Engineer: The target is a DUF4440 domain-containing protein from Pseudomonadota: MNGIETIARYEAALRDAMLANDVVTLSELIDDDLVFTAPDGQVLSKDDDLDAHRARLLRLHRLDIIETRSRRVGEMVVTVTKAELSGHFGSTPIDGQFAYTRLWRASGARWRVIAGHASRIG

The starting nanobody, numbered sequentially along its chain, is: EVQLVESGGGLVQPGGSLTLSCAASGFTFSNSKMAWYRQAPGKKRELVAAIIIYNYPKYMDSVKGRFTISRDNAKNSVYLQMNSLRAEDTAVYYCARLSLIRREADSWGQGTLVTVSS

The two are predicted to dock like this:
């Protein structure tokens, strides 16, 4: 199974886990070395992300994937996932269309996101 | 250069209170995650309290309800209010800045001694 088709399922699993605040699944999908810039501009480590979901400081109402494009770069896959996003990041309401650029690294038989950045479209 | 300077340590009776202060310089303080650690003689340094993303405070179990971490971005300072102190709280307390990647301390102060004794 090639990495491109597999990574789309990983992006979808990540989206589902984020909406559900599913910290168990998030912990499996996120690399220990994560650096992620969220839609509100906060920079999160893995522990930050899990804590924020656990404490419901990240409260997503909607995260509808419009498309995911990907490109393999060595042993990594870079994705750009466009989505309709609605929710709260801390005290900041976030609403609109966003592009999530993520870097996925292979980890045994699985993929884990190691870096990412969300930017507003428009 | 990053500098963290603790103050406010001292001798206090059991049940007493003490406020530790940490003055920070050499970095953008308002965006940083900050923490207090402590180290008792013969023990490993342990995390006591932290302010992480979204100003969310975290505490070790043994200090919950007794200690409060807070920050004042205008003064580039982080504080630890310690109430209902116990003998087992005796330690050198260290201010630390936490790194972005693994919530590990990347900068330390020199420490301030807190002694809880009759």
């Amino acid at each position: 199974m090639n990495g491109i088709e597999t990574i789309a399922r990983y992006e979808a699993a990540l989206r589902d886990a984020m909406l559900a605040n599913d910290v168990v699944t998030l912990s499996e999908l996120i690399d220990d070395d994560l650096v992620f810039t969220a839609p509100d501009g906060q920079v999160l480590s893995k522990d930050d992300d899990l804590d924020a979901h656990r404490a419901r400081l990240l409260r997503l109402h909607r995260l509808d994937i419009i498309e995911t494009r990907s490109r393999r770069v060595g042993e990594m896959v870079v994705t750009v996932t466009k989505a309709e996003l609605s929710g709260h990041f801390g005290s900041t309401p976030i609403d609109g269309q966003f592009a999530y650029t993520r870097l996925w690294r292979a980890s045994g038989a699985r993929w884990r996101v190691i870096a990412g950045h969300a930017s507003r479209i428009g | 250069e990053v500098q963290l300077v603790e103050s406010g340590g001292g001798l206090v009776q059991p049940g007493g209170s003490l406020t530790l202060s940490c003055a920070a310089s050499g970095f953008t303080f308002s965006n940083s995650k900050m923490a207090w650690y402590r180290q008792a003689p013969g023990k490993k340094r342990e995390l006591v309290a932290a302010i992480i993303i979204y100003n969310y405070p975290k505490y070790m179990d043994s200090v919950k309800g007794r200690f409060t971490i807070s920050r004042d971005n205008a003064k580039n300072s982080v504080y630890l209010q310690m109430n209902s102190l116990r003998a087992e709280d005796t330690a050198v307390y260290y201010c630390a800045r936490l790194s972005l990647i693994r919530r590990e301390a990347d900068s330390w102060g020199q420490g301030t001694l807190v002694t809880v004794s009759s």

Analyst: Every structure and binding effect here is inferred by computation rather than observed.

Engineer: Binder K33 in CDR1 forms a salt bridge with target D48, and I101 in CDR3 rests against target D33 and V35. Does K33A/I101E favour binding or disfavour it?

Analyst: It strongly disfavours predicted binding, so the start remains the incumbent, our running best. No reliable pose emerges, but removing a positive charge and adding a negative one probably suits this acidic surface poorly.

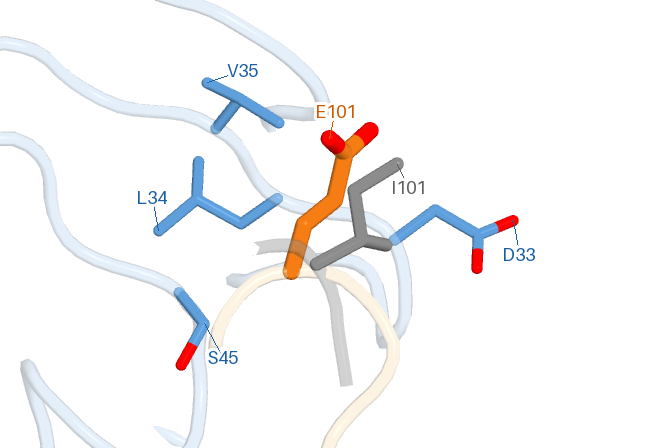
I101E is overlaid on the earlier pose near target D33, V35 and S45, with the old side chain gray, the new orange and the target blue. Only one of the repeated predictions is pictured each time, with dashes for its possible hydrogen bonds; the discussion ignores those that don't recur across predictions.

Engineer: Would K33R/I101S, replacing those same residues, change binding?

Analyst: Essentially no, by prediction, so the incumbent stays. R33 keeps the bridge to target D48 and hydrogen-bonds to the V43 backbone. S101 makes little contact, and binder R102 trades target D33 for D48 and D51. Gains and losses may cancel.

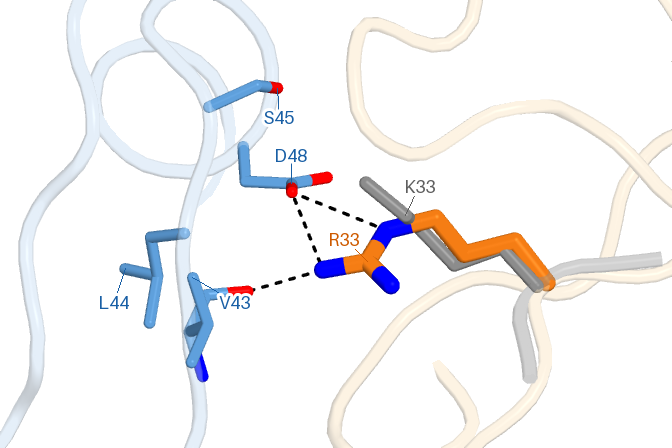
K33R is shown with target V43, L44, S45 and D48.

Engineer: Binder Y56 in CDR2 lies against target A55 and L57, while R102 pairs with target D33. I'm curious whether Y56M/R102N holds the target more firmly.

Analyst: No, about as firmly in the model, and neither mutation is kept. M56 meets target D51 and L57, while N102 loses the salt bridge, suggesting that bridge is dispensable here.

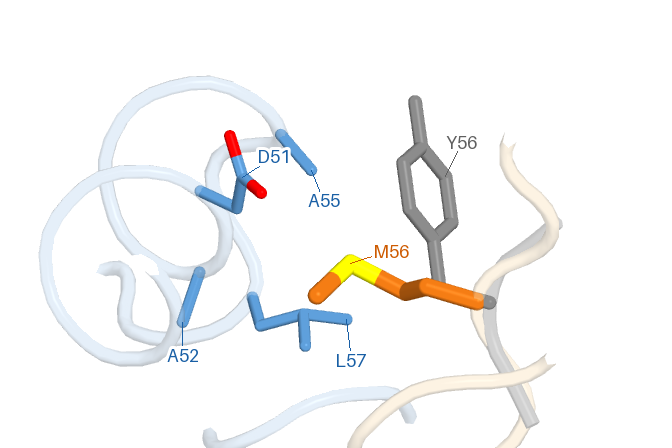
Y56M is shown with target D51, A55 and L57.

Engineer: Binder L100 only grazes target V43 and S45, beside I101 on target D33 and V35. Does L100F/I101N favour binding?

Analyst: It favours predicted binding and becomes the incumbent. F100 covers target V35, V43, L44 and S45, with a backbone hydrogen bond to S45. N101 hardly engages, and binder R102 and R103 each lose a salt bridge. The ring's fit against hydrophobic strand residues plausibly outweighs that, though both mutations arrive together.

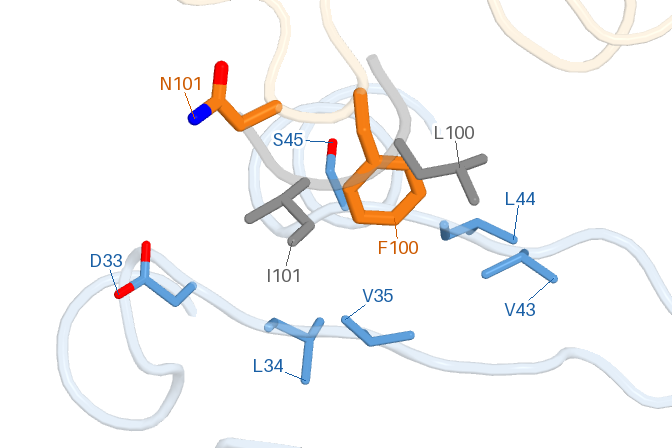
L100F/I101N is shown with target D33, V35, V43, L44 and S45.

Engineer: Would F100E, replacing the ring on that patch, make any difference?

Analyst: Yes, modelled binding is weaker, so F100 stays. Glutamate merely skims target V43, S45 and D48, and its charge probably suits neither the hydrophobic patch nor the nearby acid.

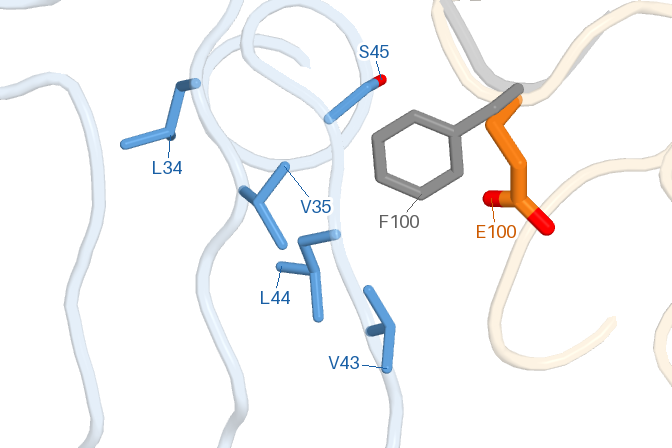
F100E is shown with target V35, V43, L44 and S45.

Engineer: Binder Y54 hydrogen-bonds to target D40 and contacts Q42 and F89, while binder Y56 touches target A55. Is the hold firmer with Y54W/Y56S?

Analyst: No, it is predicted to be less firm, and both are dropped. W54 reaches target L44, A52 and L57 but lacks the D40 bond, and S56 has no stable contact. Either loss could matter.

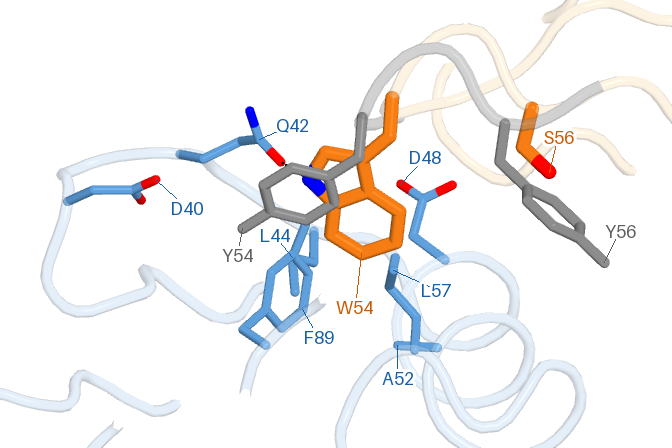
Y54W/Y56S is shown with target D40, Q42, L57 and F89.

Engineer: Binder Y54 bonds to target D40, and binder K58 pairs with target D51 near the target's own R54. Does Y54R/K58R help or hurt?

Analyst: It hurts predicted binding greatly, so the incumbent stands. The arginines form salt bridges with target D40 and D51, but binder I52 loses target D51 and F100 loses its bond to target S45. Matching charge apparently cannot replace fit.

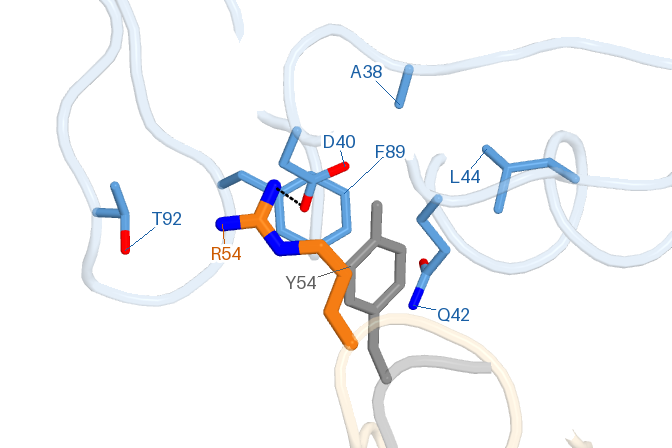
Y54R is shown with target D40, Q42 and F89.

Engineer: Binder F100 covers the strand patch, and R103 leans on target D32. Would F100V/R103Y bind any differently?

Analyst: Yes, far more weakly by prediction, and it is set aside. Y103 hydrogen-bonds to target D48 and D51, but V100 scarcely reaches target V43 and S45. The lost ring is the likelier cause.

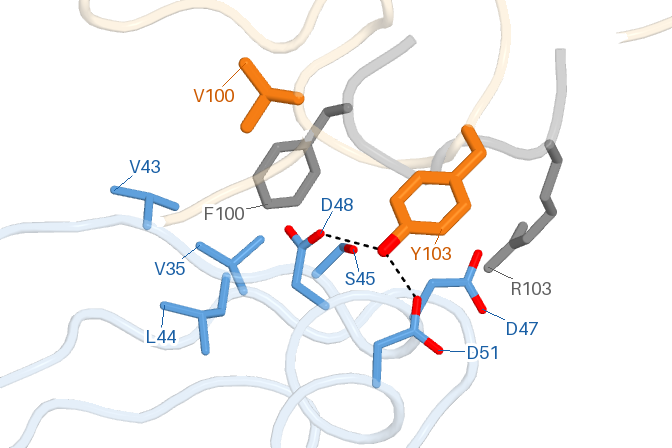
F100V/R103Y is shown with target V43, S45, D48 and D51.

Engineer: Does F100G alone, stripping that side chain from the patch, tighten the hold?

Analyst: No, the computed hold is far looser, so F100 remains. Glycine only brushes target S45, which supports the idea that this patch needs a large hydrophobic partner.

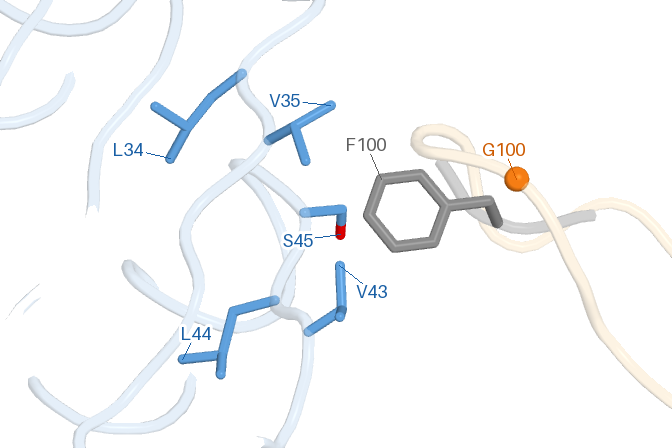
F100G is shown with target V35, V43, L44 and S45.

Engineer: With binder Y56 on target A55 and R103 on target D32, is Y56L/R103Y favourable or unfavourable?

Analyst: Favourable, the model says, and it becomes the incumbent. L56 contacts target A55 and L57. Y103 lies along the target helix, hydrogen-bonding to the D47 and D48 backbone and the D48 and D51 side chains. Binder Y54 also gains target L44 and L57, and R102 a backbone bond to target D47. Both mutations may contribute.

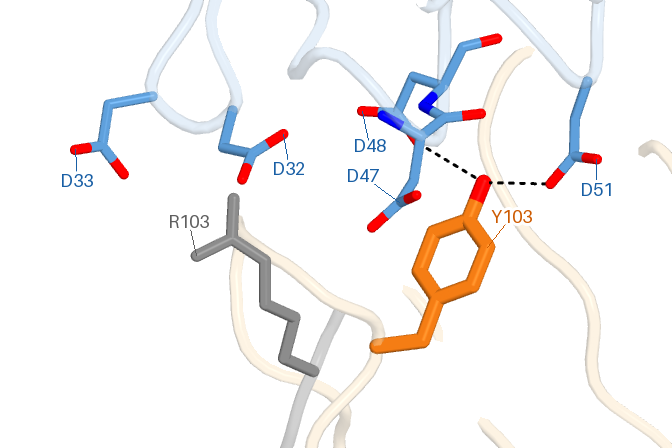
R103Y is shown with target D32, D47, D48 and D51.

Engineer: Binder I53 sits against target Q42, L44 and D48, and L56 against target A55 and L57. Would I53Y/L56V alter binding?

Analyst: Yes, it is expected to be far weaker, so neither is kept. Both positions retain their partners, but binder R102 and Y103 lose hydrogen bonds to the target helix. The changed shapes may shift how CDR3 sits.

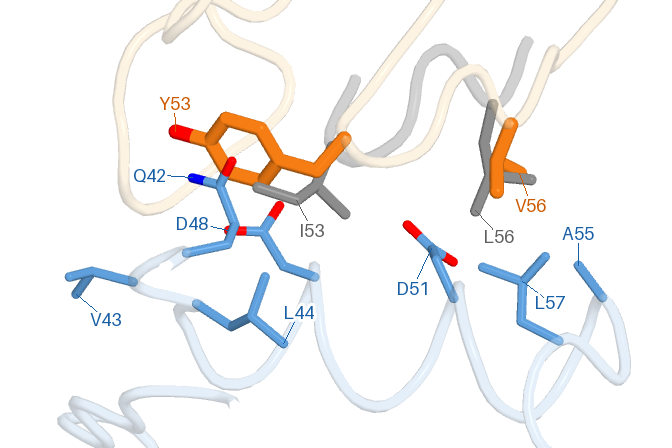
I53Y/L56V is shown with target Q42, L44, D48, A55 and L57.

Engineer: Binder F100 now rests on target V43, L44 and S45, while N101 hovers near target D33 and its neighbours. I wonder whether F100Y/N101H grips more firmly.

Analyst: No, less firmly by prediction, leaving the incumbent in place. Y100 hydrogen-bonds to the target backbone at L34, L44 and S45, and H101 makes only glancing contact. Binder R102 and Y103 lose bonds to target D47 and D48, perhaps outweighing the gains.

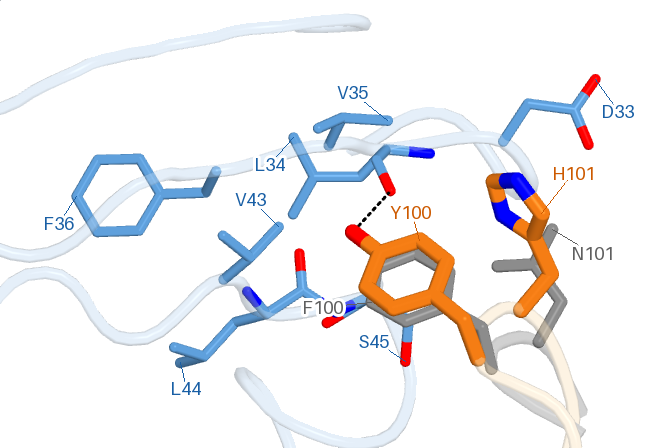
F100Y/N101H is shown with target D33, L34, L44 and S45.

Engineer: Does N101H alone, at that loosely engaged position, favour binding or disfavour it?

Analyst: It favours modelled binding and joins the incumbent. H101 settles against target D33, probably adding contact without disturbing its neighbours. This points to the extra hydroxyl of Y100 as the previous design's liability.

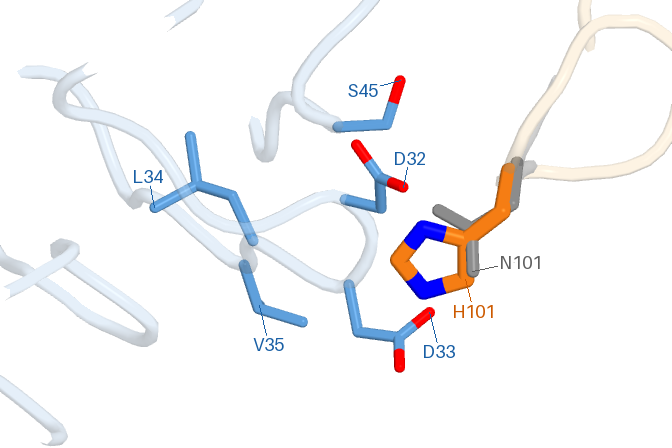
N101H is shown with target D32, D33 and V35.

Engineer: Binder I52 touches target D51, and I53 touches target Q42, L44 and D48. Would I52N/I53Y bind differently?

Analyst: Yes, far more weakly in the prediction, so both isoleucines stay. N52 loses target D51, and Y53 leaves target D48 while bonding to the V43 backbone. CDR1 gains bonds to target Q42, but binder F100 loses target L44 and S45, plausibly a costly trade.

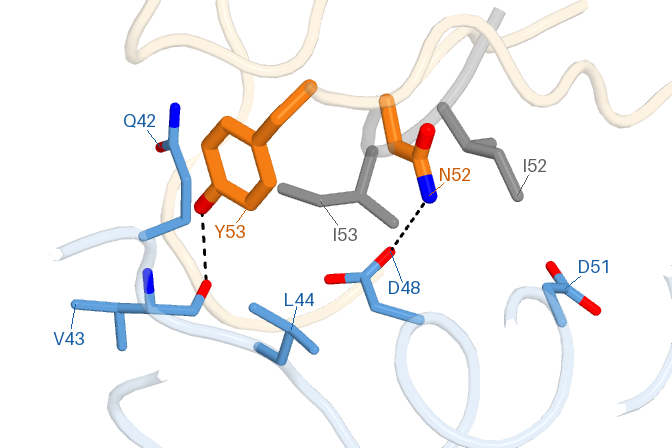
I52N/I53Y is shown with target Q42, V43, D48 and D51.

Engineer: Beside that same I53, binder Y54 bonds to target D40 and nestles among Q42, L44, L57 and F89. Is the target held more firmly with I53V/Y54L?

Analyst: No, far less firmly as computed, and the pair is discarded. V53 retains only target D48, while L54 loses target D40 and L44 despite a backbone bond to Q42. The smaller side chains probably underfill this region.

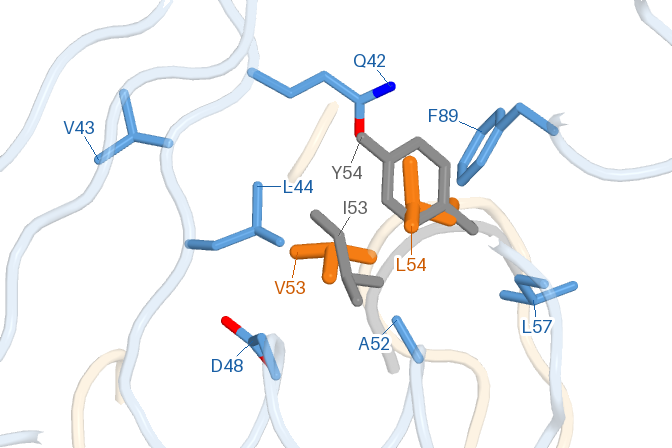
I53V/Y54L is shown with target Q42, L44, L57 and F89.

Engineer: Binder H101 meets target D33, and Y103 bonds to target D47, D48 and D51. Does H101S/Y103R help or hinder?

Analyst: It hinders predicted binding, so the incumbent holds. S101 makes little contact, and R103 forms a salt bridge with target D47. That seems insufficient to replace the histidine contact and the tyrosine's hydrogen bonds.

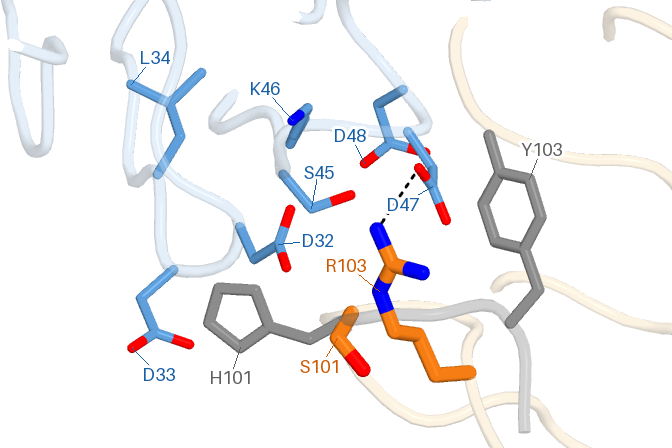
H101S/Y103R is shown with target D33, S45, D47 and D48.

Engineer: Binder L56 spans target A55 and L57. Would L56W change binding?

Analyst: Yes, it is predicted to weaken, so leucine stays. W56 keeps only target A55, and binder K33 fits less closely against target D48. Tryptophan may be too bulky here.

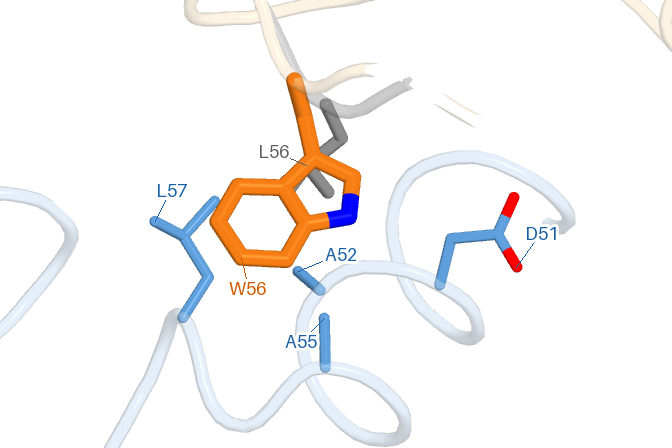
L56W is shown with target D51, A55 and L57.

Engineer: Which design is best overall?

Analyst: Y56L/L100F/I101H/R103Y, with a confidently modelled interface and far better predicted binding than the start: EVQLVESGGGLVQPGGSLTLSCAASGFTFSNSKMAWYRQAPGKKRELVAAIIIYNLPKYMDSVKGRFTISRDNAKNSVYLQMNSLRAEDTAVYYCARLSFHRYEADSWGQGTLVTVSS

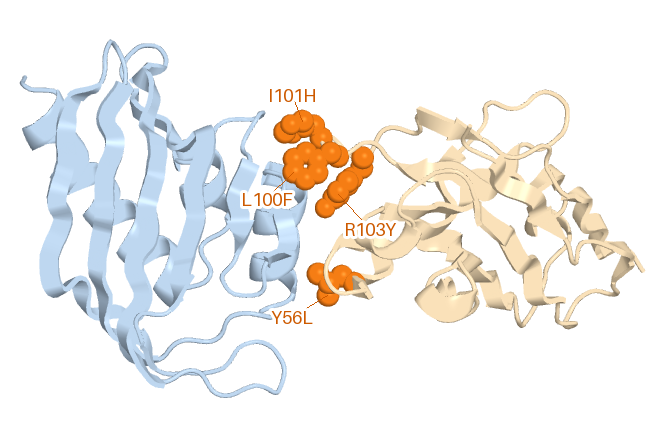
The final complex shows the target in pale blue, the binder in pale orange and the mutated side chains as orange spheres.

Engineer: What does this target want from a binder?

Analyst: The predictions favour three aromatic anchors: F100 on target V43, L44 and S45, Y54 between target D40 and F89, and Y103 hydrogen-bonded to the acidic helix. Around them they favour medium aliphatic side chains at binder 52, 53 and 56, and histidine at 101 against target D33. Binder K33, K58 and R102 supply positive partners for target D48, D51 and D33, though the last pairing seems less important.

They disfavour small, acidic or hydroxyl-bearing replacements for F100, and tryptophan at 56. Paired mutations also argue, less directly, against resizing I53, replacing Y54 or making the binder more acidic. New salt bridges and hydrogen bonds appear not to pay when they unseat the anchors.